Designing an antibody Fv against homeodomain-only protein

The target is homeodomain-only protein from a teleost fish, with this sequence: MSANGNAALGVRLTEDQVKVLEENFTKVSKHPDETTLMLIAAECGLSEEQTAVWFRMRNAQWRKAEGLPAELGSVKD

The binder is an antibody Fv, and its starting sequences are: VH: EVQLVQSGPELKKPGASVKVSCKASGYTFTKYLLNWVRQAPGQGLEWMGWILPKNGKLTYADDFKGRFVFSLDTSVSTAYLQISSLKAEDTAVYYCERPRLRSNWGQGTLVTVSS VL: DIQVTQSPSSLSASVGDRVTITCITSTDENVLANWYQQKPGKVPKLLISGTSNLKPGVPSRFSGSGSGTDFTLTISSLQPEDVATYYCLQQKGALFTFGQGTKVEIK

Predicted complex (target, then binder):
């Protein structure tokens, strides 16, 4: 879990923002569609681009932890 | 301080229209989603839909597709709910809300529809 | 749209009791539950977001849990100021639905 700032994002996330992002990743979708991404961004006060980057990075961490190839573009829930 | 300030109570006759306003302050209006929620007297909360001030994208709950219209004026950080062809069953308190962990509620607007 | 069944519709308990309110959805995947409190004559307020995240300033006696179709709000030790109606708001993607509410009273 990334509880504090993330260099790849270029912005430090609050604990509350990380909680919202993690809930969506673990309980809703690892690959949110455009509308879901917009809603998550609007709940966090982030741009859609920042939110998409977070999900890409979080997916890479998840794939590594699961032993999946790093180049797998996306894994559907 | 984040505030959502709604317009005052309305008394209307059936068949009329009403427009409820929700003015936001203390945050960047275009960064956050807004919900509209209805509560009829003595009843529970009903989610009506949301609107995204960034681009005007919106969704209505099934029961609110038709006579209920969400709109925005981002130049004054204000969201609107318009209800046309008012019916007695539209009598309720109408709330705007910024949802989730940054939740703030407007004070509610009572709309009363009676002959 | 999501169908939501919240139970019980009302309950009466003593100060200090553990109170559990449940919210069951018609869909069995990818749902988050949010919990709201509405005290008599007041606007609603968020207690718990995203199933288990307590909003800052909400007393720690409130907790949320659940997954799949079953979600719960727990008050570990009921206090007099907890007299209110509690609503779950189920969220699936862009769609939200309130439960019918649970009125909590002190006996």
């Amino acid at each position: 879990m990334s509880a504090n700032g993330n260099a790849a994002l270029g912005v430090r996330l609050t604990e509350d923002q990380v909680k919202v992002l993690e809930e969506n990743f673990t309980k809703v979708s690892k690959h949110p569609d455009e509308t879901t991404l917009m809603l998550i961004a609007a709940e966090c006060g982030l741009s859609e681009e920042q939110t998409a980057v977070w999900f890409r990075m979080r997916n890479a961490q998840w794939r590594k932890a699961e032993g999946l190839p790093a180049e797998l573009g996306s894994v559907k829930d | 301080e984040v505030q959502l300030v709604q317009s005052g109570p309305e008394l209307k006759k059936p068949g009329a229209s009403v427009k409820v306003s929700c003015k936001a302050s203390g945050y960047t209006f275009t960064k956050y989603l807004l919900n509209w929620v209805r509560q009829a007297p003595g009843q529970g909360l009903e989610w009506m839909g949301w609107i995204l001030p960034k681009n005007g994208k919106l969704t209505y709950a099934d029961d609110f597709k038709g006579r209920f219209v969400f709109s925005l004026d981002t130049s004054v950080s204000t969201a609107y709910l318009q209800i046309s062809s008012l019916k007695a069953e539209d009598t309720a308190v109408y709330y705007c809300e910024r949802p989730r962990l940054r939740s703030n509620w407007g004070q509610g607007t009572l709309v009363t529809v009676s002959s | 749209d999501i169908q939501v069944t919240q139970s019980p519709s009302s309950l009466s308990a003593s100060v200090g009791d553990r109170v559990t309110i449940t919210c069951i959805t018609s869909t069995d995947e990818n749902v988050l539950a949010n919990w709201y409190q509405q005290k008599p004559g007041k606007v609603p307020k968020l207690l718990i977001s995203g199933t288990s995240n307590l909003k800052p300033g909400v007393p720690s006696r409130f907790s949320g849990s659940g997954s799949g179709t079953d979600f719960t709000l727990t008050i570990s030790s009921l206090q007099p100021e907890d007299v209110a109606t509690y609503y779950c708001l189920q969220q699936k993607g862009a769609l939200f639905t309130f439960g019918q509410g649970t009125k909590v009273e002190i006996k």

The site is mostly helical. It mixes the target's nonpolar Val20, Val28, Met38, Leu39 and Ala42 with acidic Asp16, Glu23 and Glu43 and basic Lys27. Numbering runs sequentially along each chain rather than by an antibody scheme. All structures and binding effects here are computed, not measured. Each step makes replacements in the best design so far and is compared with it.

Step 1, light-chain G50F/P56A, leaves predicted binding about the same and is not kept. Gly50 only grazes target Glu23 and Lys27, whereas Phe50 lies against Val20, Glu23 and Glu43. Ala56 gives up the proline's faint contact with target Asp16. Added contact does not automatically improve a design.

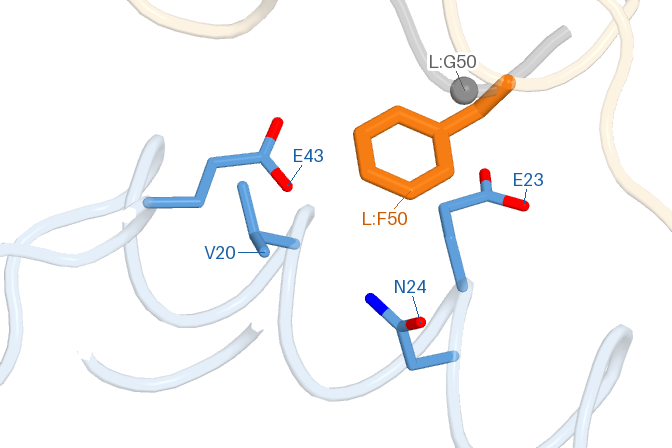
Light-chain G50F, with the old side chain gray, the new one orange, and target Val20, Glu23, Asn24 and Glu43 blue. These views use one predicted model apiece and draw its polar contacts as dashes; only those that persist from model to model count as bonds in the text.

Step 2 combines heavy-chain L101K with light-chain N30K and is strongly disfavored by the calculation. Leu101 normally rests on target Asp16 and Val20, and Asn30 on target Val28. Charged side chains may suit those valines poorly, but the variant cannot be placed reliably, so its contacts are unknown.

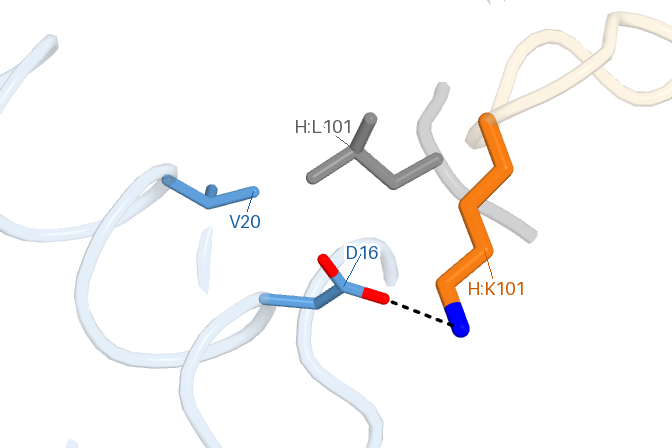
Heavy-chain L101K beside target Asp16 and Val20.

In step 3, heavy-chain L101P with light-chain L32F is predicted to weaken binding greatly. Again no dependable complex emerges. Proline may distort the CDR-H3 loop, or phenylalanine may crowd target Val28 where Leu32 sits, and the pair cannot tell us which.

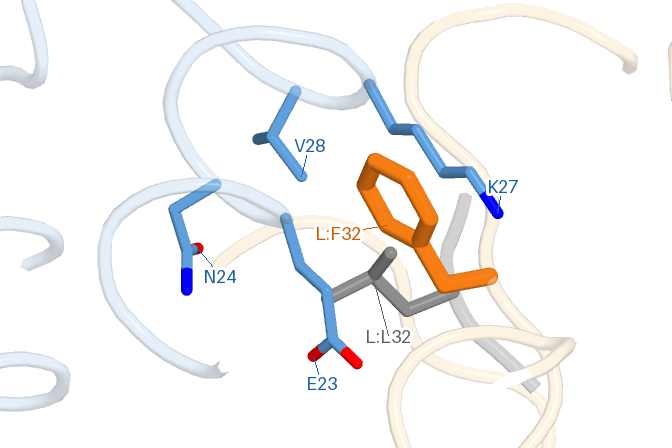
Light-chain L32F, overlaid on the earlier design's pose, near target Glu23, Lys27 and Val28.

Step 4 is heavy-chain L52I alone, and the predicted effect is positive. In CDR-H2, Leu52 contacts target Met38, while Ile52 reaches Ala42 as well. Heavy-chain Leu33 also settles against Ala42, forming a backbone-to-backbone hydrogen bond with it, and heavy-chain Tyr32 meets target Cys44, although heavy-chain Leu101 loses target Val20. Moving the side-chain branch probably improves the fit to this nonpolar patch. This becomes the best design so far.

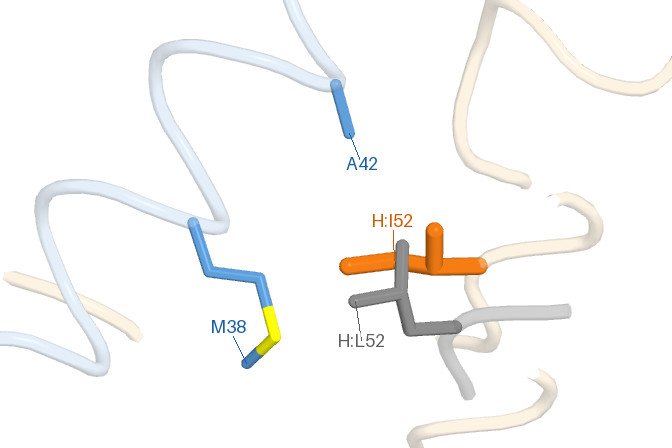
Heavy-chain L52I with target Met38 and Ala42.

Step 5, light-chain S52D/Q91K/A94T, is favored by the calculation. Hydrogen bonds become salt bridges, with Asp52 pairing with target Lys27 and Lys91 with target Glu43. Thr94 sits against target Thr35 and Leu39, which alanine hardly reached. Matched charges and fuller packing are both plausible reasons, and neither is isolated. All three replacements carry forward.

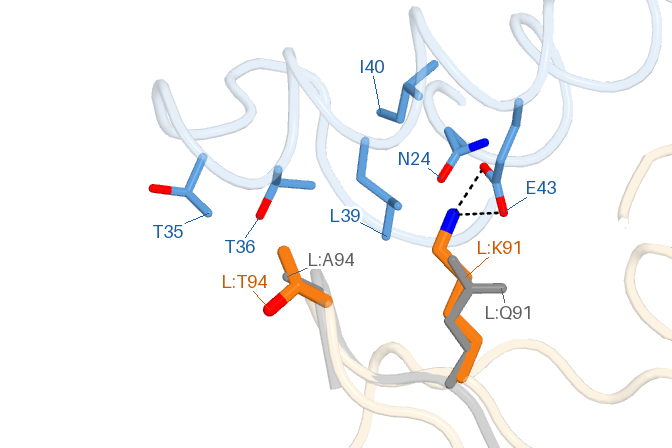
Light-chain Q91K/A94T among target Thr35, Thr36, Leu39 and Glu43.

Step 6 joins heavy-chain L101V to light-chain G50R/T94S, with a large negative predicted effect. Beforehand, Leu101 touches target Asp16 and Lys19, the Gly50 backbone hydrogen-bonds to target Lys27, and Thr94 covers target Thr35 and Leu39. The variant has no trustworthy placement, so we can only suspect that the smaller side chains lose packing or that arginine fits badly near Lys27.

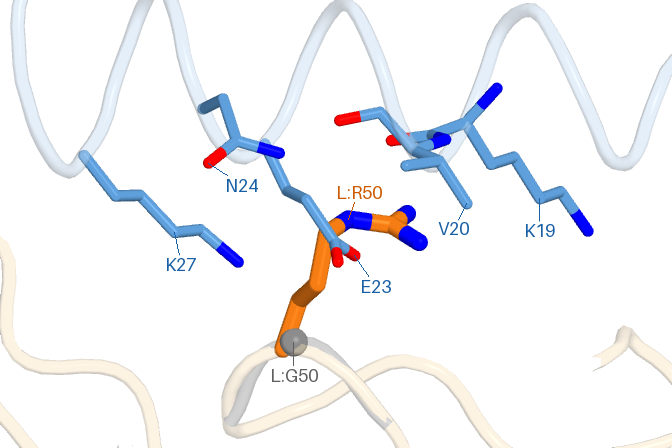
Light-chain G50R, overlaid on the earlier design's pose, near target Lys19, Glu23 and Lys27.

In step 7, heavy-chain L101I with light-chain K91R is predicted to strengthen binding. Ile101 keeps target Asp16 and exchanges Lys19 for Gln17, Val20 and Cys44. Arg91 retains the salt bridge to target Glu43 and adds a hydrogen bond to Asn24, as its broad guanidinium group can serve several partners. Nearby, heavy-chain Arg100 gains target Val20, while heavy-chain Arg102 loses a salt bridge to target Asp16. Either replacement could explain the gain, and both enter the best design so far.

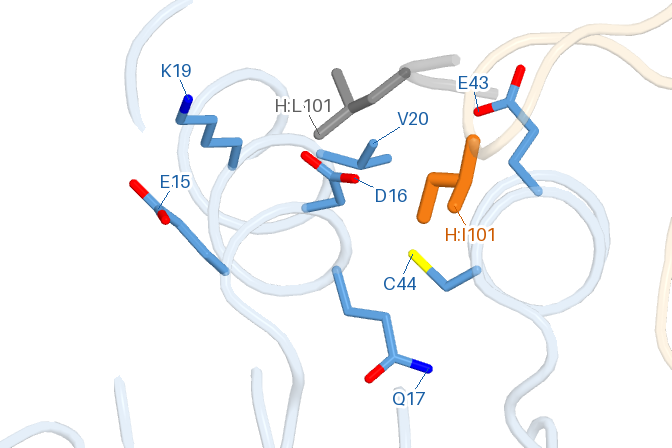
Heavy-chain L101I among target Asp16, Gln17, Lys19, Val20 and Cys44.

Step 8, heavy-chain L33Q with light-chain G50N/R91F, gives a much poorer predicted binder. Gln33 keeps the backbone hydrogen bond to target Ala42 but no longer packs against that residue. Phe91 makes no lasting contact, forfeiting the links to target Asn24 and Glu43. Asn50 hydrogen-bonds to target Glu23, apparently without compensating. A polar group on a nonpolar patch and a nonpolar ring in place of a charge may both be costly.

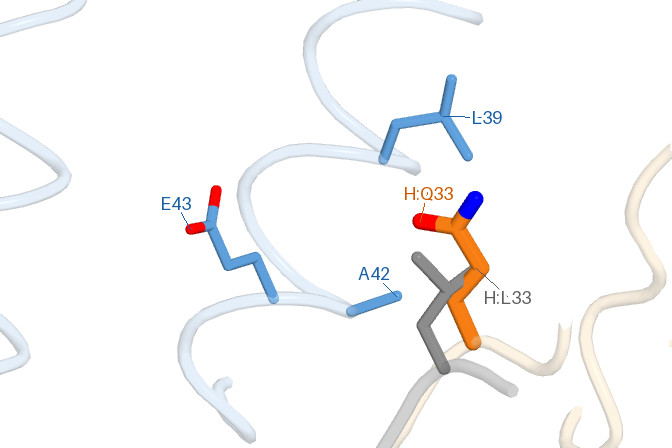
Heavy-chain L33Q with target Leu39, Ala42 and Glu43.

Step 9 makes the framework replacement light-chain S49I, which the calculation strongly disfavors. Serine skims target Glu23, and isoleucine only skims Val20 and Glu23. The losses lie elsewhere: heavy-chain Arg100 leaves target Val20, and light-chain Asn53 loses its hydrogen bond to Glu23. The bulkier side chain probably disturbs its neighbors.

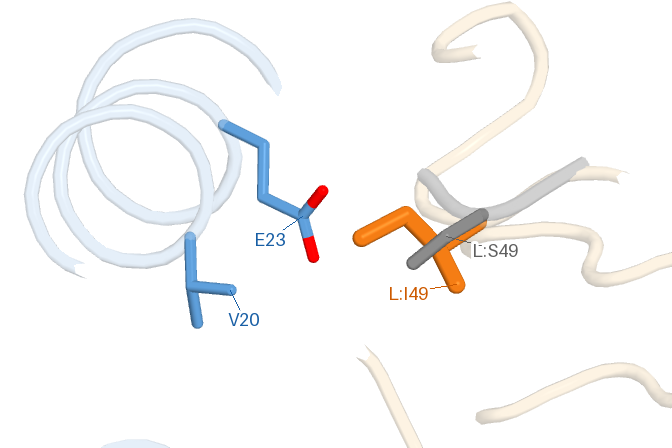
Light-chain S49I beside target Val20 and Glu23.

For step 10, heavy-chain K31D with light-chain K55E/R91K, the predicted effect is roughly neutral, and nothing is kept. Position 31 stays at the fringe of the site, and position 55 stays without a stable target contact. Lys91 still pairs with target Glu43 but loses Asn24, and heavy-chain Arg100 loses its salt bridge to Glu43. The contacts do not explain why these losses cost so little.

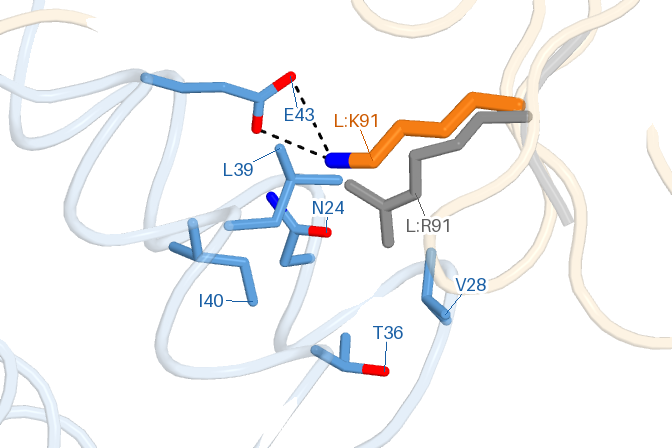
Light-chain R91K among target Asn24, Leu39, Ile40 and Glu43.

Step 11, heavy-chain K31D/L33Y/L34I, is neither favored nor disfavored, and is set aside. Tyr33 preserves leucine's contacts with target Leu39 and Ala42 and adds Glu43, while Asp31 remains marginal and Ile34 has no steady contact. Heavy-chain Tyr32 and Trp50 gain target Glu43 and Thr35 respectively, but heavy-chain Ile101 loses target Cys44, so the changes may cancel.

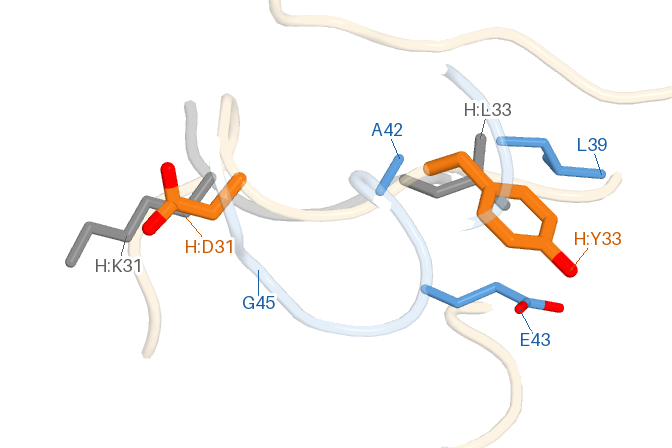
Heavy-chain K31D/L33Y with target Leu39, Ala42, Glu43 and Gly45.

Step 12 pairs heavy-chain L33Y with light-chain K92R, and predicted binding hardly moves. Neither residue at position 92 engages the target consistently. Tyr33 again adds target Glu43, and light-chain Asn30 gains a hydrogen bond to the backbone of target Val28. In exchange, heavy-chain Arg100 and Ile101 lose packing against target Glu43 and Cys44 respectively. The best design so far stands.

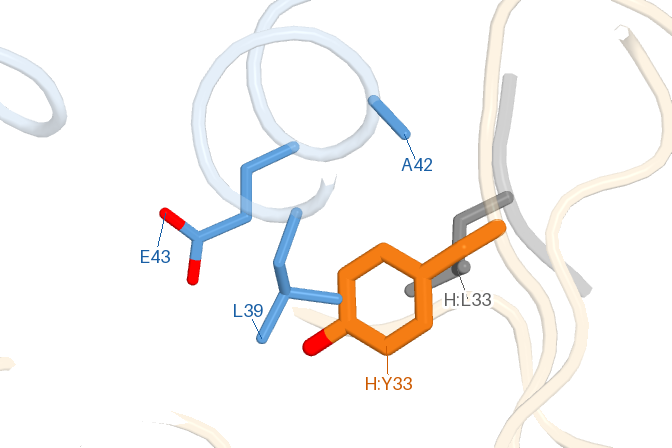
Heavy-chain L33Y beside target Leu39, Ala42 and Glu43.

Step 13, heavy-chain I101E with light-chain G50K, is predicted to weaken binding sharply. Glu101 retains only target Val20 from isoleucine's packing and brings a negative charge close to target Asp16, which probably repels it. Lys50 lies against target Lys19 and Glu23, replacing glycine's backbone bond to Lys27. Heavy-chain Arg100 also loses Val20, and light-chain Asn53 its bond to Glu23.

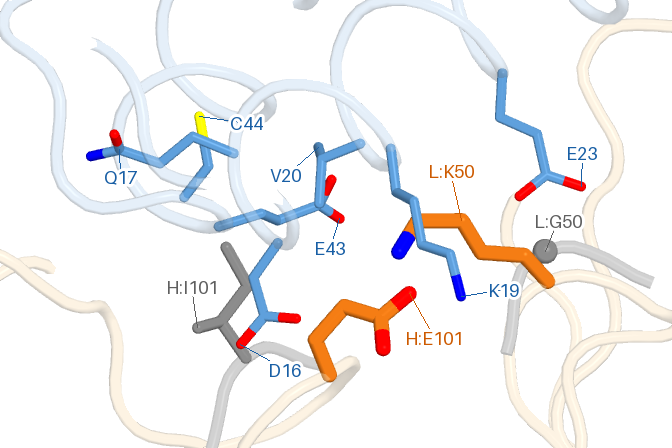
Heavy-chain I101E and light-chain G50K among target Asp16, Lys19, Val20 and Glu23.

In step 14, heavy-chain L33Y with light-chain N53S yields a comparable predicted binder, which is not adopted. Tyr33 contacts the target as before. Ser53 gives up the hydrogen bond to target Glu23 and merely brushes Lys19 and Glu23, suggesting that this bond is dispensable, at least alongside Tyr33.

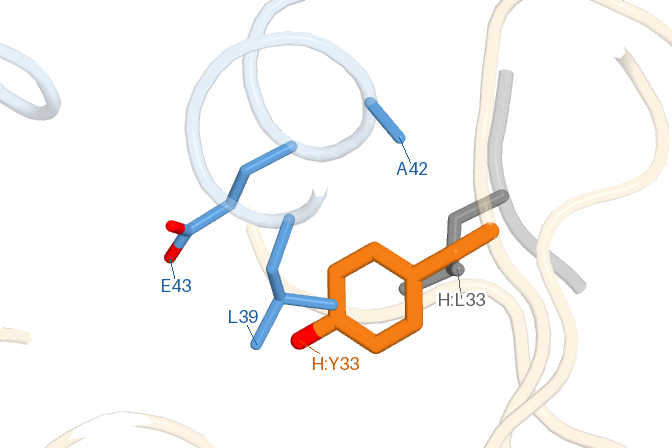
Heavy-chain L33Y near target Leu39, Ala42 and Glu43.

Step 15, heavy-chain L33Y/R100N/I101V, is disfavored by the calculation. Asn100 loses arginine's salt bridges to target Glu23 and Glu43 and its contact with Val20. Val101 keeps only target Asp16. Since the other variants carrying L33Y are neutral, the CDR-H3 replacements are the likelier cause.

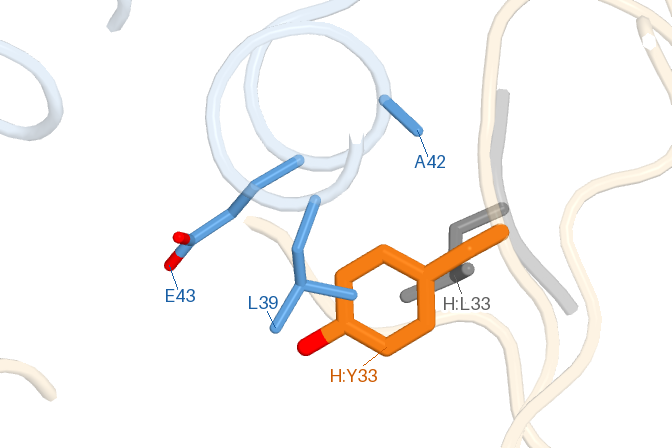
Heavy-chain L33Y with target Leu39, Ala42 and Glu43.

The best design overall comes from step 7 and carries heavy-chain L52I/L101I and light-chain S52D/Q91R/A94T. It is a far better predicted binder than the start, with a confidently modelled interface. Its sequences are: VH: EVQLVQSGPELKKPGASVKVSCKASGYTFTKYLLNWVRQAPGQGLEWMGWIIPKNGKLTYADDFKGRFVFSLDTSVSTAYLQISSLKAEDTAVYYCERPRIRSNWGQGTLVTVSS VL: DIQVTQSPSSLSASVGDRVTITCITSTDENVLANWYQQKPGKVPKLLISGTDNLKPGVPSRFSGSGSGTDFTLTISSLQPEDVATYYCLQRKGTLFTFGQGTKVEIK

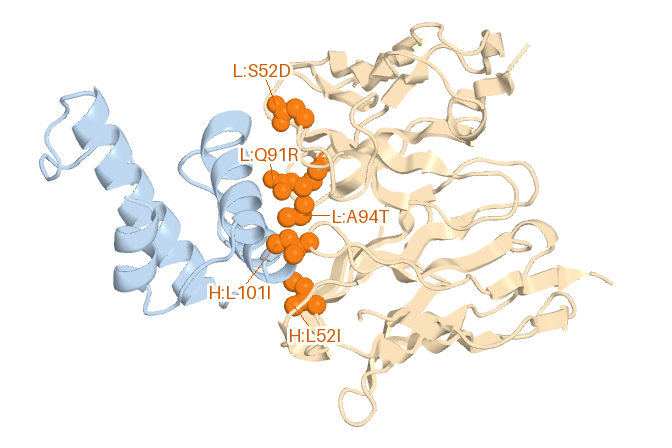
The final complex, with the target pale blue, the binder pale orange, and side chains that differ from the start as orange spheres.

Against this target, the predictions favor well-fitted nonpolar side chains surrounded by complementary charges. Heavy-chain Leu33, Trp50 and Ile52, with light-chain Thr94 and Phe96, cover the target patch around Met38, Leu39 and Ala42, while heavy-chain Ile101 reaches Val20 and Cys44. Heavy-chain Arg100 pairs with target Glu23 and Glu43, light-chain Arg91 also pairs with Glu43, where lysine may serve too, and light-chain Asp52 meets target Lys27. Only the benefit of heavy-chain Ile52 is isolated by a single replacement.

The predictions argue against isoleucine at light-chain position 49. Less certainly, because these replacements come in combinations, they disfavor charge, proline or the shorter valine at heavy-chain 101, glutamine at heavy-chain 33, loss of the positive charge at heavy-chain 100 or light-chain 91, and arginine, lysine or asparagine at light-chain 50. Tyrosine at heavy-chain 33 and phenylalanine at light-chain 50 appear tolerated, but their extra contacts bring no predicted gain.